The target is a T6SS transcription factor RovC-like DNA binding domain-containing protein from Alphaproteobacteria, a name that points to a role in regulating type VI secretion. The binder is a minibinder of 64 residues whose contacts come mainly from two helices. Every structure and every verdict on binding here is computed, and no experiment stands behind any of them.

Target sequence: MGQKTRRRRRMAPALDPKIADAAPWSEGLTDYDLDHLIVYLRLLDARHDNADWREVALVVLRRDAAQDEDLARACWETHLKRAEWMTRKGYKALLAAKIDRTV

Starting binder sequence: NRKKEELYPLSRFLGHIYKDFKEEMKELEKSGKISKKEEKEELEKLKKELEELMEEYFKEIMAE

Here is the predicted structure of the unmutated complex.
């Protein structure tokens, strides 16, 4: 409910969250990040497998490059860069969040 | 099981964190900025922190 939402911020991501056209960028961890960790995982796995970005955008992000290539590419690029930031730097805020809330 | 569908991907995401950190520590050791002992200690420290985080996710998901 609304009573302790700030203090007991849900940490677990959604399995199938809504995907923004571009991943929000912030110097710190966001609620969007917390909800999209599984999406970030899938993008990182696909990058490791050298998957075609068009296929990744369609399957992981539900953006069809055949309908709007610029939108699909931007969605893929921004979410992938955010995912990479998360595993290299943002994880520190994630570790701290087990004691405190960010964003 | 739906709860396992959430837990497995989360543990794999944390695996990506560990992998990137391990690569960074290895480069620091190769360049002489840390010792092999320091490298091992830092890896063990992060591993414990990630295990604690995974426990928090487990508690939250299982409480639903």
């Amino acid at each position: 409910m609304g009573q302790k939402t700030r203090r007991r911020r849900r940490m677990a991501p959604a399995l199938d969250p809504k995907i923004a056209d571009a991943a929000p960028w912030s110097e710190g961890l966001t609620d969007y990040d917390l909800d999209h960790l599984i999406v970030y995982l899938r993008l990182l796995d696909a990058r490791h497998d050298n998957a075609d970005w068009r296929e990744v955008a369609l399957v992981v992000l539900r953006r069809d490059a055949a309908q709007d290539e610029d939108l699909a590419r931007a969605c893929w690029e921004t979410h992938l860069k955010r995912a990479e930031w998360m595993t290299r730097k943002g994880y520190k805020a994630l570790l701290a969040a087990k004691i405190d809330r960010t964003v | 099981n739906r709860k396992k569908e959430e837990l497995y991907p989360l543990s794999r995401f944390l695996g990506h964190i560990y992998k990137d950190f391990k690569e960074e520590m290895k480069e620091l050791e190769k360049s002489g900025k840390i010792s092999k002992k320091e490298e091992k200690e830092e890896l063990e420290k992060l591993k414990k922190e990630l295990e604690e985080l995974m426990e928090e996710y487990f508690k939250e998901i299982m409480a639903e």

The site on the target combines helical residues with a loop running from Arg10 to Leu15. Its center is greasy, with Leu37, Ile38, Leu41 and Leu44 on one side and Tyr91, Leu94 and Leu95 on another. Charge lies around it: Asp45 is acidic, while Arg10, Arg88 and Lys98 are basic. Binder helix 1 covers the first greasy group and helix 2 the second, and helix 2 also reaches the loop. The starting design is the first current lead.

## Step 1: tyrosine 57 to methionine

The tyrosine 57 to methionine variant shows much poorer predicted binding, so the starting design remains the current lead. Tyr57, on binder helix 2, lies against target Met11 and Ala12 in the loop. With methionine there, the model finds no reliable placement for the binder, so no new contacts can be read. Methionine is greasy but lacks an aromatic ring and a hydroxyl, and losing one or both may be the cause.

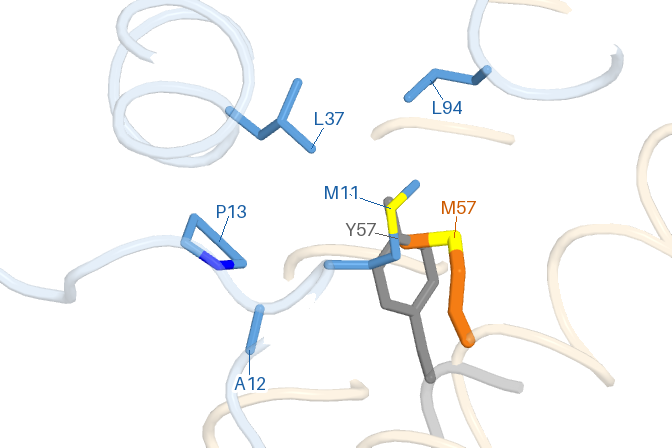
Binder tyrosine 57 to methionine, with the old side chain in gray, the new one in orange and target residues, including Met11 and Ala12, in blue. Here and below, any dashes link polar atoms that lie close in one sampled model; the text counts only contacts that most of the models share.

## Step 2: arginine 12 to threonine

Mutation arginine 12 to threonine — predicted effect: strongly unfavorable for binding. The current lead is unchanged. On binder helix 1, Arg12 rests on target Leu41 and forms a salt bridge with target Asp45. Threonine is short and uncharged, so it cannot form that salt bridge, which probably matters here. The variant's own pose is too uncertain to show what replaces it.

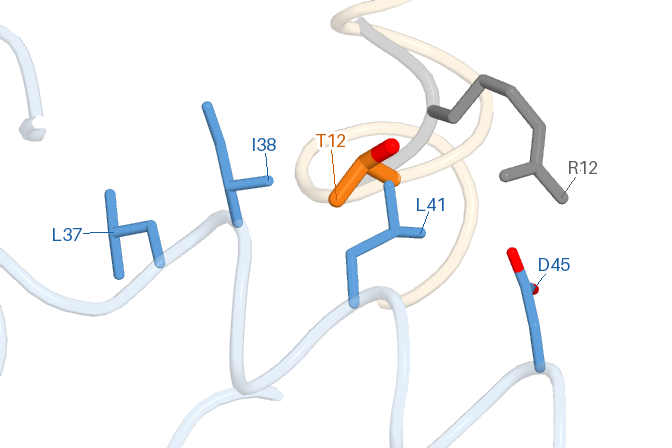
Binder arginine 12 to threonine, laid onto the earlier design's pose, near target Leu41 and Asp45.

## Step 3: leucine 53 to phenylalanine

Judged against the current lead, the leucine 53 to phenylalanine variant's predicted hold on the target is much looser, and the mutation is dropped. Leu53, on binder helix 2, touches target Leu94 and Leu95. Phenylalanine keeps both and adds Met11 and Lys98, while binder Leu50 gains Leu95. Across the interface, however, binder Leu10 loses Pro13 and Leu37, and Glu6 loses Leu15. The larger ring may fit only at helix 1's expense.

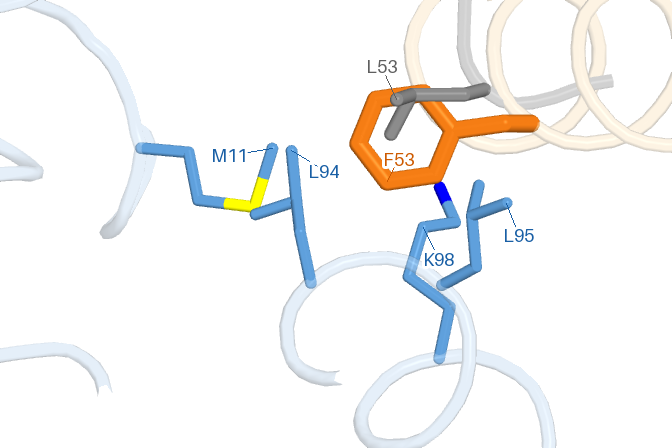
Binder leucine 53 to phenylalanine, beside target Met11, Leu94, Leu95 and Lys98.

## Step 4: glutamate 49 to phenylalanine

The predicted affinity conferred by glutamate 49 to phenylalanine trails that of the current lead by a wide margin, so the lead stands. Glu49, on binder helix 2, lies against target Leu95. A greasy ring might seem suited to a leucine, yet the model offers no trustworthy pose for this variant. Phenylalanine is bulkier than glutamate and has no charge; either difference could be responsible.

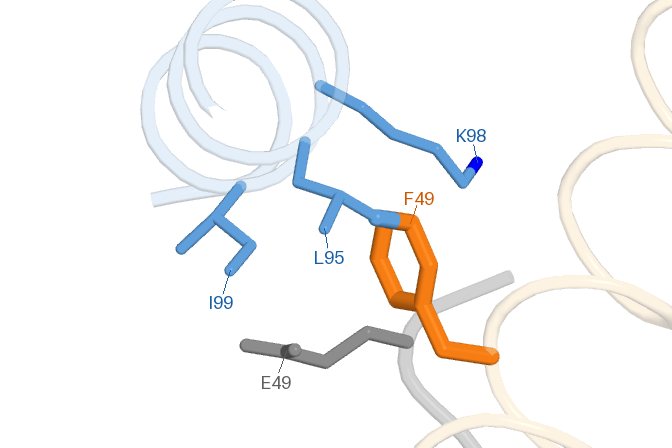
Binder glutamate 49 to phenylalanine, near target Leu95, Lys98 and Ile99.

## Step 5: phenylalanine 13 to leucine

The phenylalanine 13 to leucine variant shows far poorer predicted binding and is not carried forward. Phe13, on binder helix 1, reaches five target residues: Leu37, Tyr40, Leu41, Met86 and Thr87. Leucine is also greasy but smaller and not aromatic, so it probably fills this broad pocket less well. The modelled complex is too uncertain to say which contacts survive.

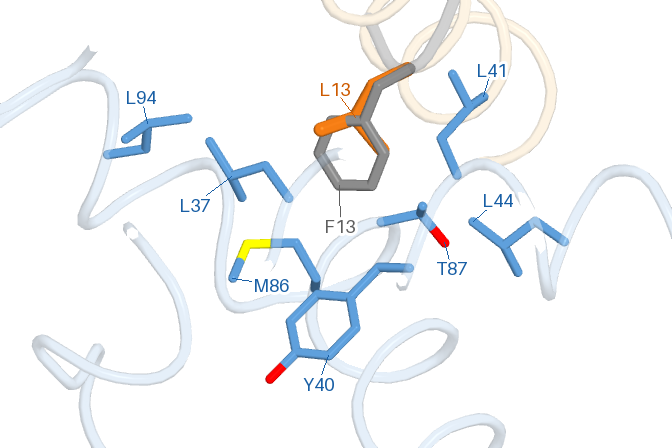
Binder phenylalanine 13 to leucine, among target residues including Leu37, Tyr40, Leu41, Met86 and Thr87.

## Step 6: glutamate 49 to aspartate

Mutation glutamate 49 to aspartate — predicted effect: about neutral for binding. The current lead is kept. This returns to the binder helix 2 position beside target Leu95, now with a shorter side chain of the same charge. Aspartate still touches Leu95, and no other contact changes. Unlike phenylalanine, it keeps the position small and acidic, which probably explains why little is disturbed.

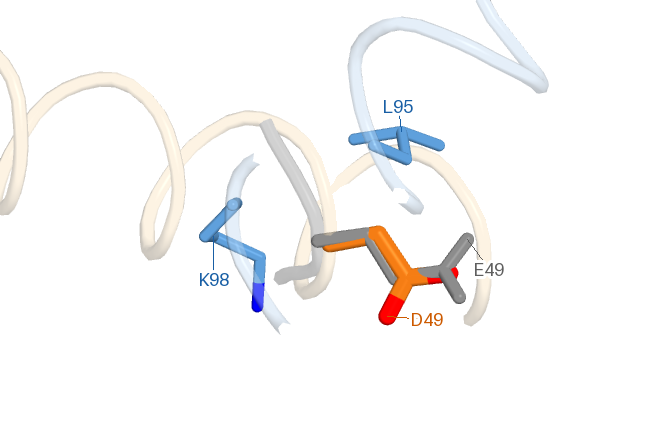
Binder glutamate 49 to aspartate, beside target Leu95 and Lys98.

## Step 7: leucine 10 to phenylalanine

Judged against the current lead, the leucine 10 to phenylalanine variant's predicted hold on the target is far looser, and the lead does not change. Leu10, on binder helix 1, sits against target Pro13 and Leu37, linking the loop to the helical part of the site. Phenylalanine is just as greasy but larger, and the space may be too tight for it. No dependable pose emerges to confirm this.

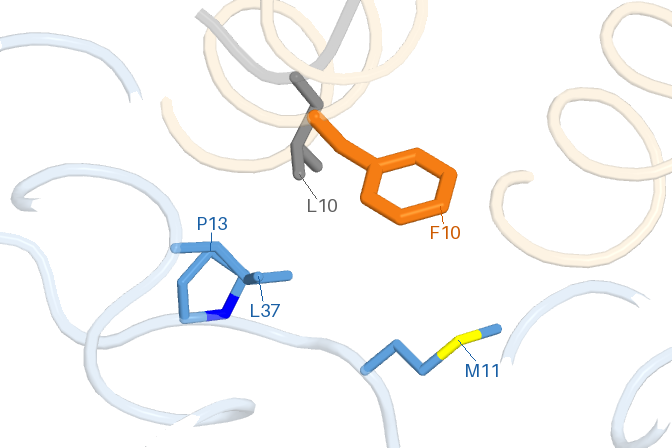
Binder leucine 10 to phenylalanine, near target Met11, Pro13 and Leu37.

## Step 8: glutamate 56 to valine

The predicted affinity conferred by glutamate 56 to valine exceeds that of the current lead, and this variant becomes the new lead. On binder helix 2, Glu56 touches target Lys98; valine gives up that contact and meets Met11 instead. A greasy side chain suits methionine, which may account for the gain. Elsewhere, binder Asp20 now packs against Thr87 and Glu64 against Arg10, while Glu60 loses its salt bridge with Arg10.

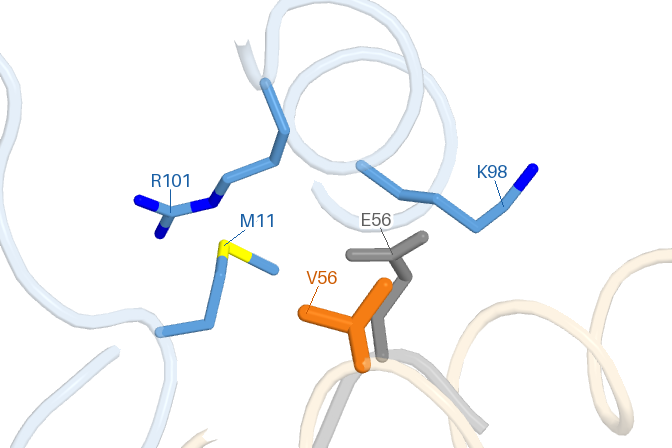
Binder glutamate 56 to valine, near target Met11, Lys98 and Arg101.

## Step 9: glutamate 52 to glycine

The glutamate 52 to glycine variant shows essentially unchanged predicted binding, and the valine 56 design remains the current lead. Glu52, on binder helix 2, packs against target Lys98 and forms a salt bridge with it. Glycine has no side chain, so the salt bridge vanishes and only a trace of contact remains. This charge pair therefore seems to add little, perhaps because it lies at the edge of the site.

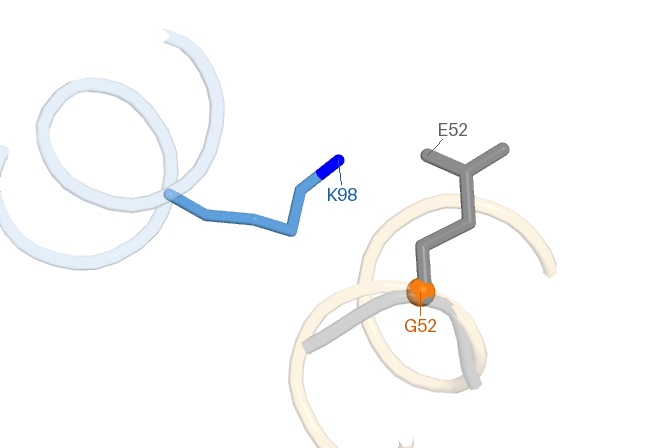
Binder glutamate 52 to glycine, next to target Lys98.

## Step 10: histidine 16 to tyrosine

Mutation histidine 16 to tyrosine — predicted effect: favorable for binding. It joins valine 56 in the new current lead. His16, on binder helix 1, touches target Leu44 and Thr87 and hydrogen-bonds to Asp45. Tyrosine keeps all of this, adds packing on Leu41 and Asp45, and makes a hydrogen bond to the backbone of Leu44. Its larger ring and polar hydroxyl plausibly suit a spot where leucines adjoin an acid.

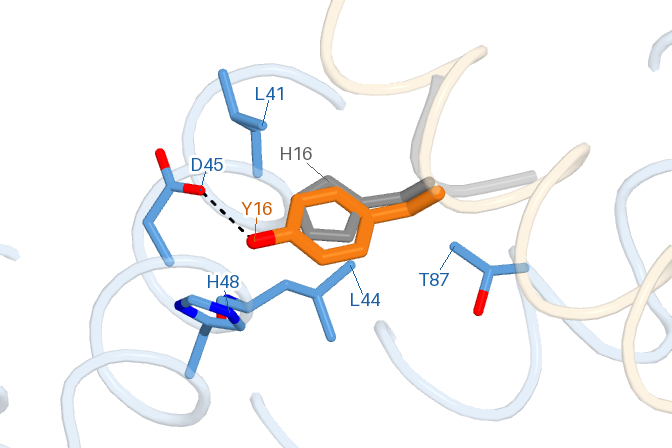
Binder histidine 16 to tyrosine, among target Leu41, Leu44, Asp45, His48 and Thr87.

## Step 11: glutamate 52 to aspartate

Judged against the current lead, the glutamate 52 to aspartate variant's predicted hold on the target is neither clearly firmer nor looser, so the lead stays. The shorter acid still lies against target Lys98 but no longer forms the salt bridge. Together with the glycine result, this suggests that the position tolerates change and that its charge pair is not essential.

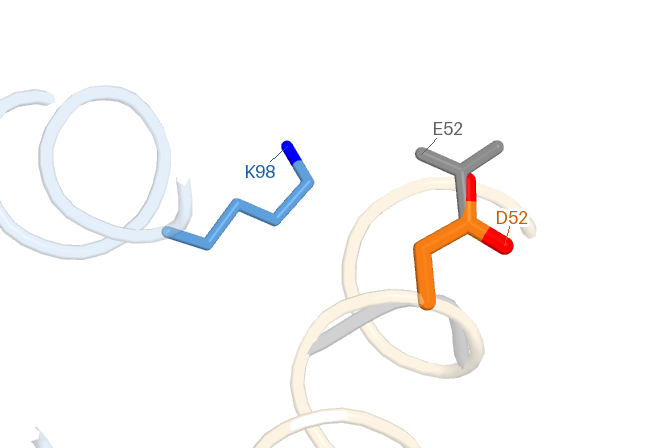
Binder glutamate 52 to aspartate, next to target Lys98.

## Step 12: glutamate 6 to lysine

The predicted affinity conferred by glutamate 6 to lysine roughly equals that of the current lead, and the mutation is not kept. Glu6, near the start of binder helix 1, touches target Leu15. Lysine keeps that contact, adds Ala14 and Ile38, and hydrogen-bonds to the backbone of Pro13. Binder Glu5 also gains Leu15, and Pro9 gains Leu41. The contacts do not explain why so many additions bring no clear benefit.

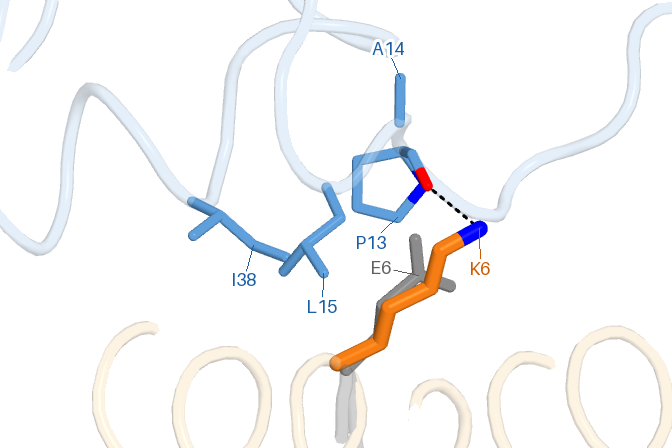
Binder glutamate 6 to lysine, near target Pro13, Ala14, Leu15 and Ile38.

## Step 13: tyrosine 57 to phenylalanine

The tyrosine 57 to phenylalanine variant shows much poorer predicted binding, leaving the current lead in place. The ring remains and only the hydroxyl goes. Phenylalanine still touches target Met11 but exchanges Ala12 for Leu37. Since methionine also lacks a hydroxyl, that group may be what counts here, although no hydrogen bond from it to the target is seen.

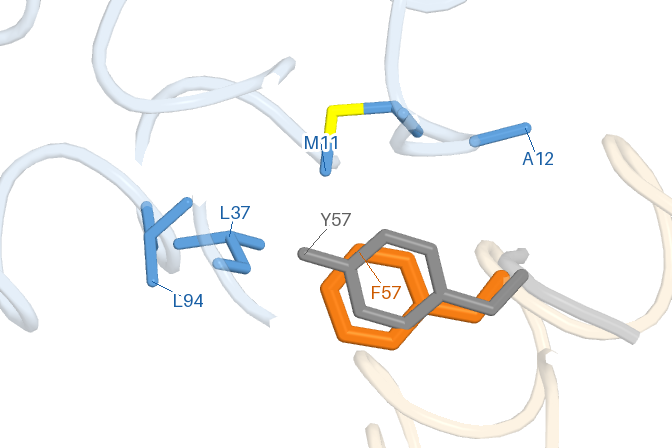
Binder tyrosine 57 to phenylalanine, near target Met11, Ala12, Leu37 and Leu94.

## Step 14: proline 9 to leucine

Mutation proline 9 to leucine — predicted effect: favorable for binding. It is carried forward, joining valine 56 and tyrosine 16 in the current lead. Pro9, on binder helix 1, touches target Ile38; leucine keeps that contact and adds Leu41. The extra greasy contact may help, but removing proline also frees the backbone, and this step cannot separate the two.

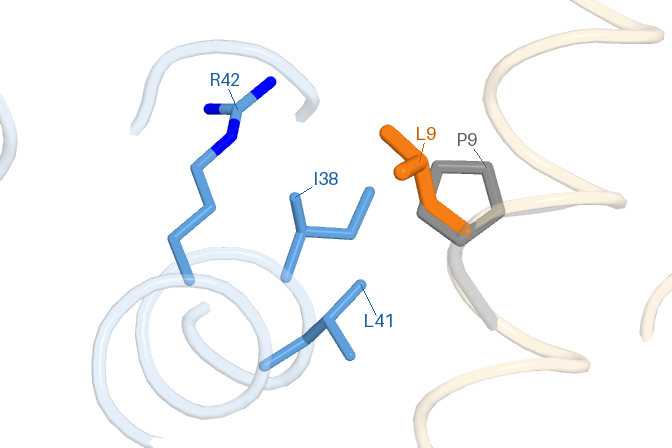
Binder proline 9 to leucine, near target Ile38, Leu41 and Arg42.

## Step 15: glutamate 64 to leucine

Judged against the current lead, the glutamate 64 to leucine variant's predicted hold on the target is about the same, and the lead is unchanged. Glu64, the binder's last residue, packs against target Arg10 and forms a salt bridge with it. Leucine cannot pair with that charge and makes no lasting contact. Like the Lys98 pair, this one appears to contribute little, perhaps because a chain end is loosely held.

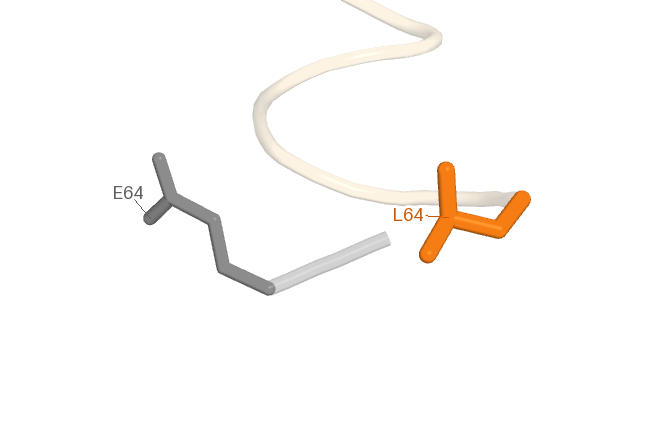
Binder glutamate 64 to leucine, with the old binder laid onto the new pose and no target residue close enough to be drawn.

## Step 16: leucine 46 to glutamine

The predicted affinity conferred by leucine 46 to glutamine trails that of the current lead by a wide margin, so the mutation is dropped. Leu46, on binder helix 2, packs against target Tyr91. Glutamine makes a hydrogen bond to Tyr91 instead, but the whole pose shifts: binder Leu10 loses Pro13 and Leu37, and Phe13 loses Tyr40. A polar side chain probably cannot replace the greasy packing here.

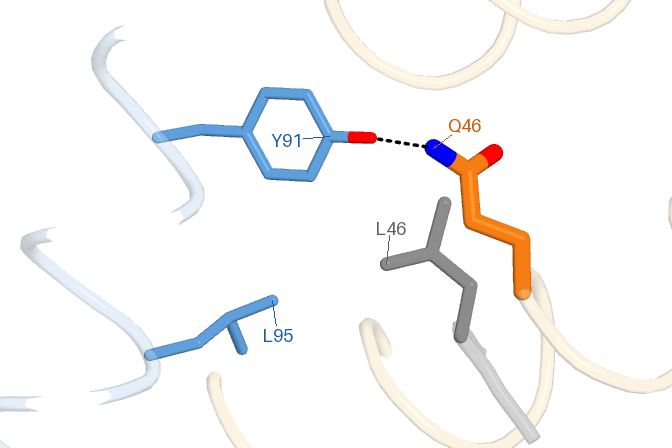
Binder leucine 46 to glutamine, near target Tyr91 and Leu95.

## Step 17: leucine 9 to serine

The leucine 9 to serine variant shows roughly unchanged predicted binding, and leucine stays in the current lead. Serine, small and polar, keeps target Ile38 but loses Leu41. If that leucine contact were the main source of the earlier gain, a drop would be expected. Leaving proline may therefore matter more than what replaces it, though serine is never compared directly with proline.

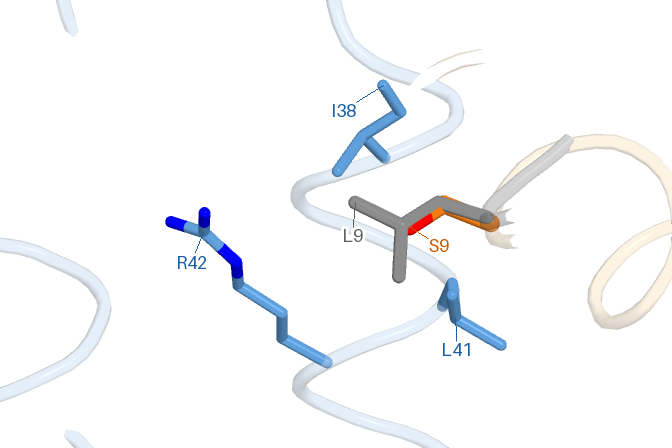
Binder leucine 9 to serine, near target Ile38, Leu41 and Arg42.

## Step 18: tyrosine 16 to arginine

Mutation tyrosine 16 to arginine — predicted effect: strongly unfavorable for binding. The current lead stands. Arginine still touches target Leu44 and Thr87 but loses Leu41 and Asp45, including the hydrogen bond to Asp45. Binder Phe13 also loses Tyr40 and Leu44, and Asp20 loses Arg88. Positive charge alone evidently does not secure Asp45 here; the missing aromatic ring may be part of the reason.

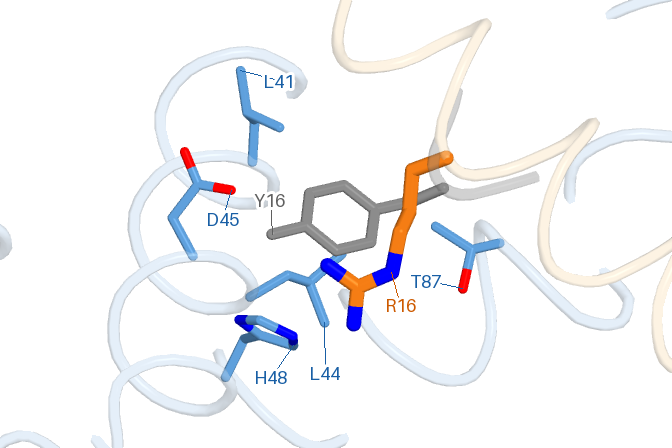
Binder tyrosine 16 to arginine, near target Leu41, Leu44, Asp45, His48 and Thr87.

## The final design

The best design overall carries leucine 9, tyrosine 16 and valine 56, and is predicted to bind far better than the starting design.

Final binder sequence: NRKKEELYLLSRFLGYIYKDFKEEMKELEKSGKISKKEEKEELEKLKKELEELMEVYFKEIMAE

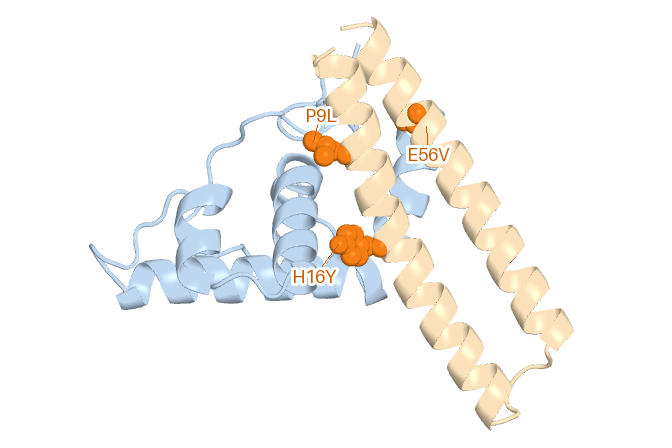
The whole final complex, with the target in pale blue, the binder in pale orange and the side chains that differ from the start as orange spheres.

## What this target wants from a binder

The predictions favor a greasy core with a few well-placed polar groups. On helix 1, position 13 wants phenylalanine, since leucine fares far worse against the Leu37, Tyr40 and Leu41 pocket. Position 10 wants leucine rather than a larger ring. Position 12 favors arginine, which pairs with target Asp45, and position 16 favors tyrosine over histidine, with arginine a poor choice. Position 9 does better with leucine than proline, but serine does about as well, so greasiness there is not a firm requirement.

On helix 2, leucine is favored at 46, against Tyr91, and at 53, against Leu94 and Leu95. Tyrosine is favored at 57, where even phenylalanine falls far short, and valine beats glutamate at 56, near Met11. Position 49 accepts either acid but not phenylalanine.

The edges are more forgiving. Salt bridges from positions 52 and 64 to Lys98 and Arg10 can go at little predicted cost, and position 6 accepts a reversed charge. What the predictions warn against is oversized rings at 10, 49 and 53, a polar side chain at 46, and the assumption that more contacts always mean better binding.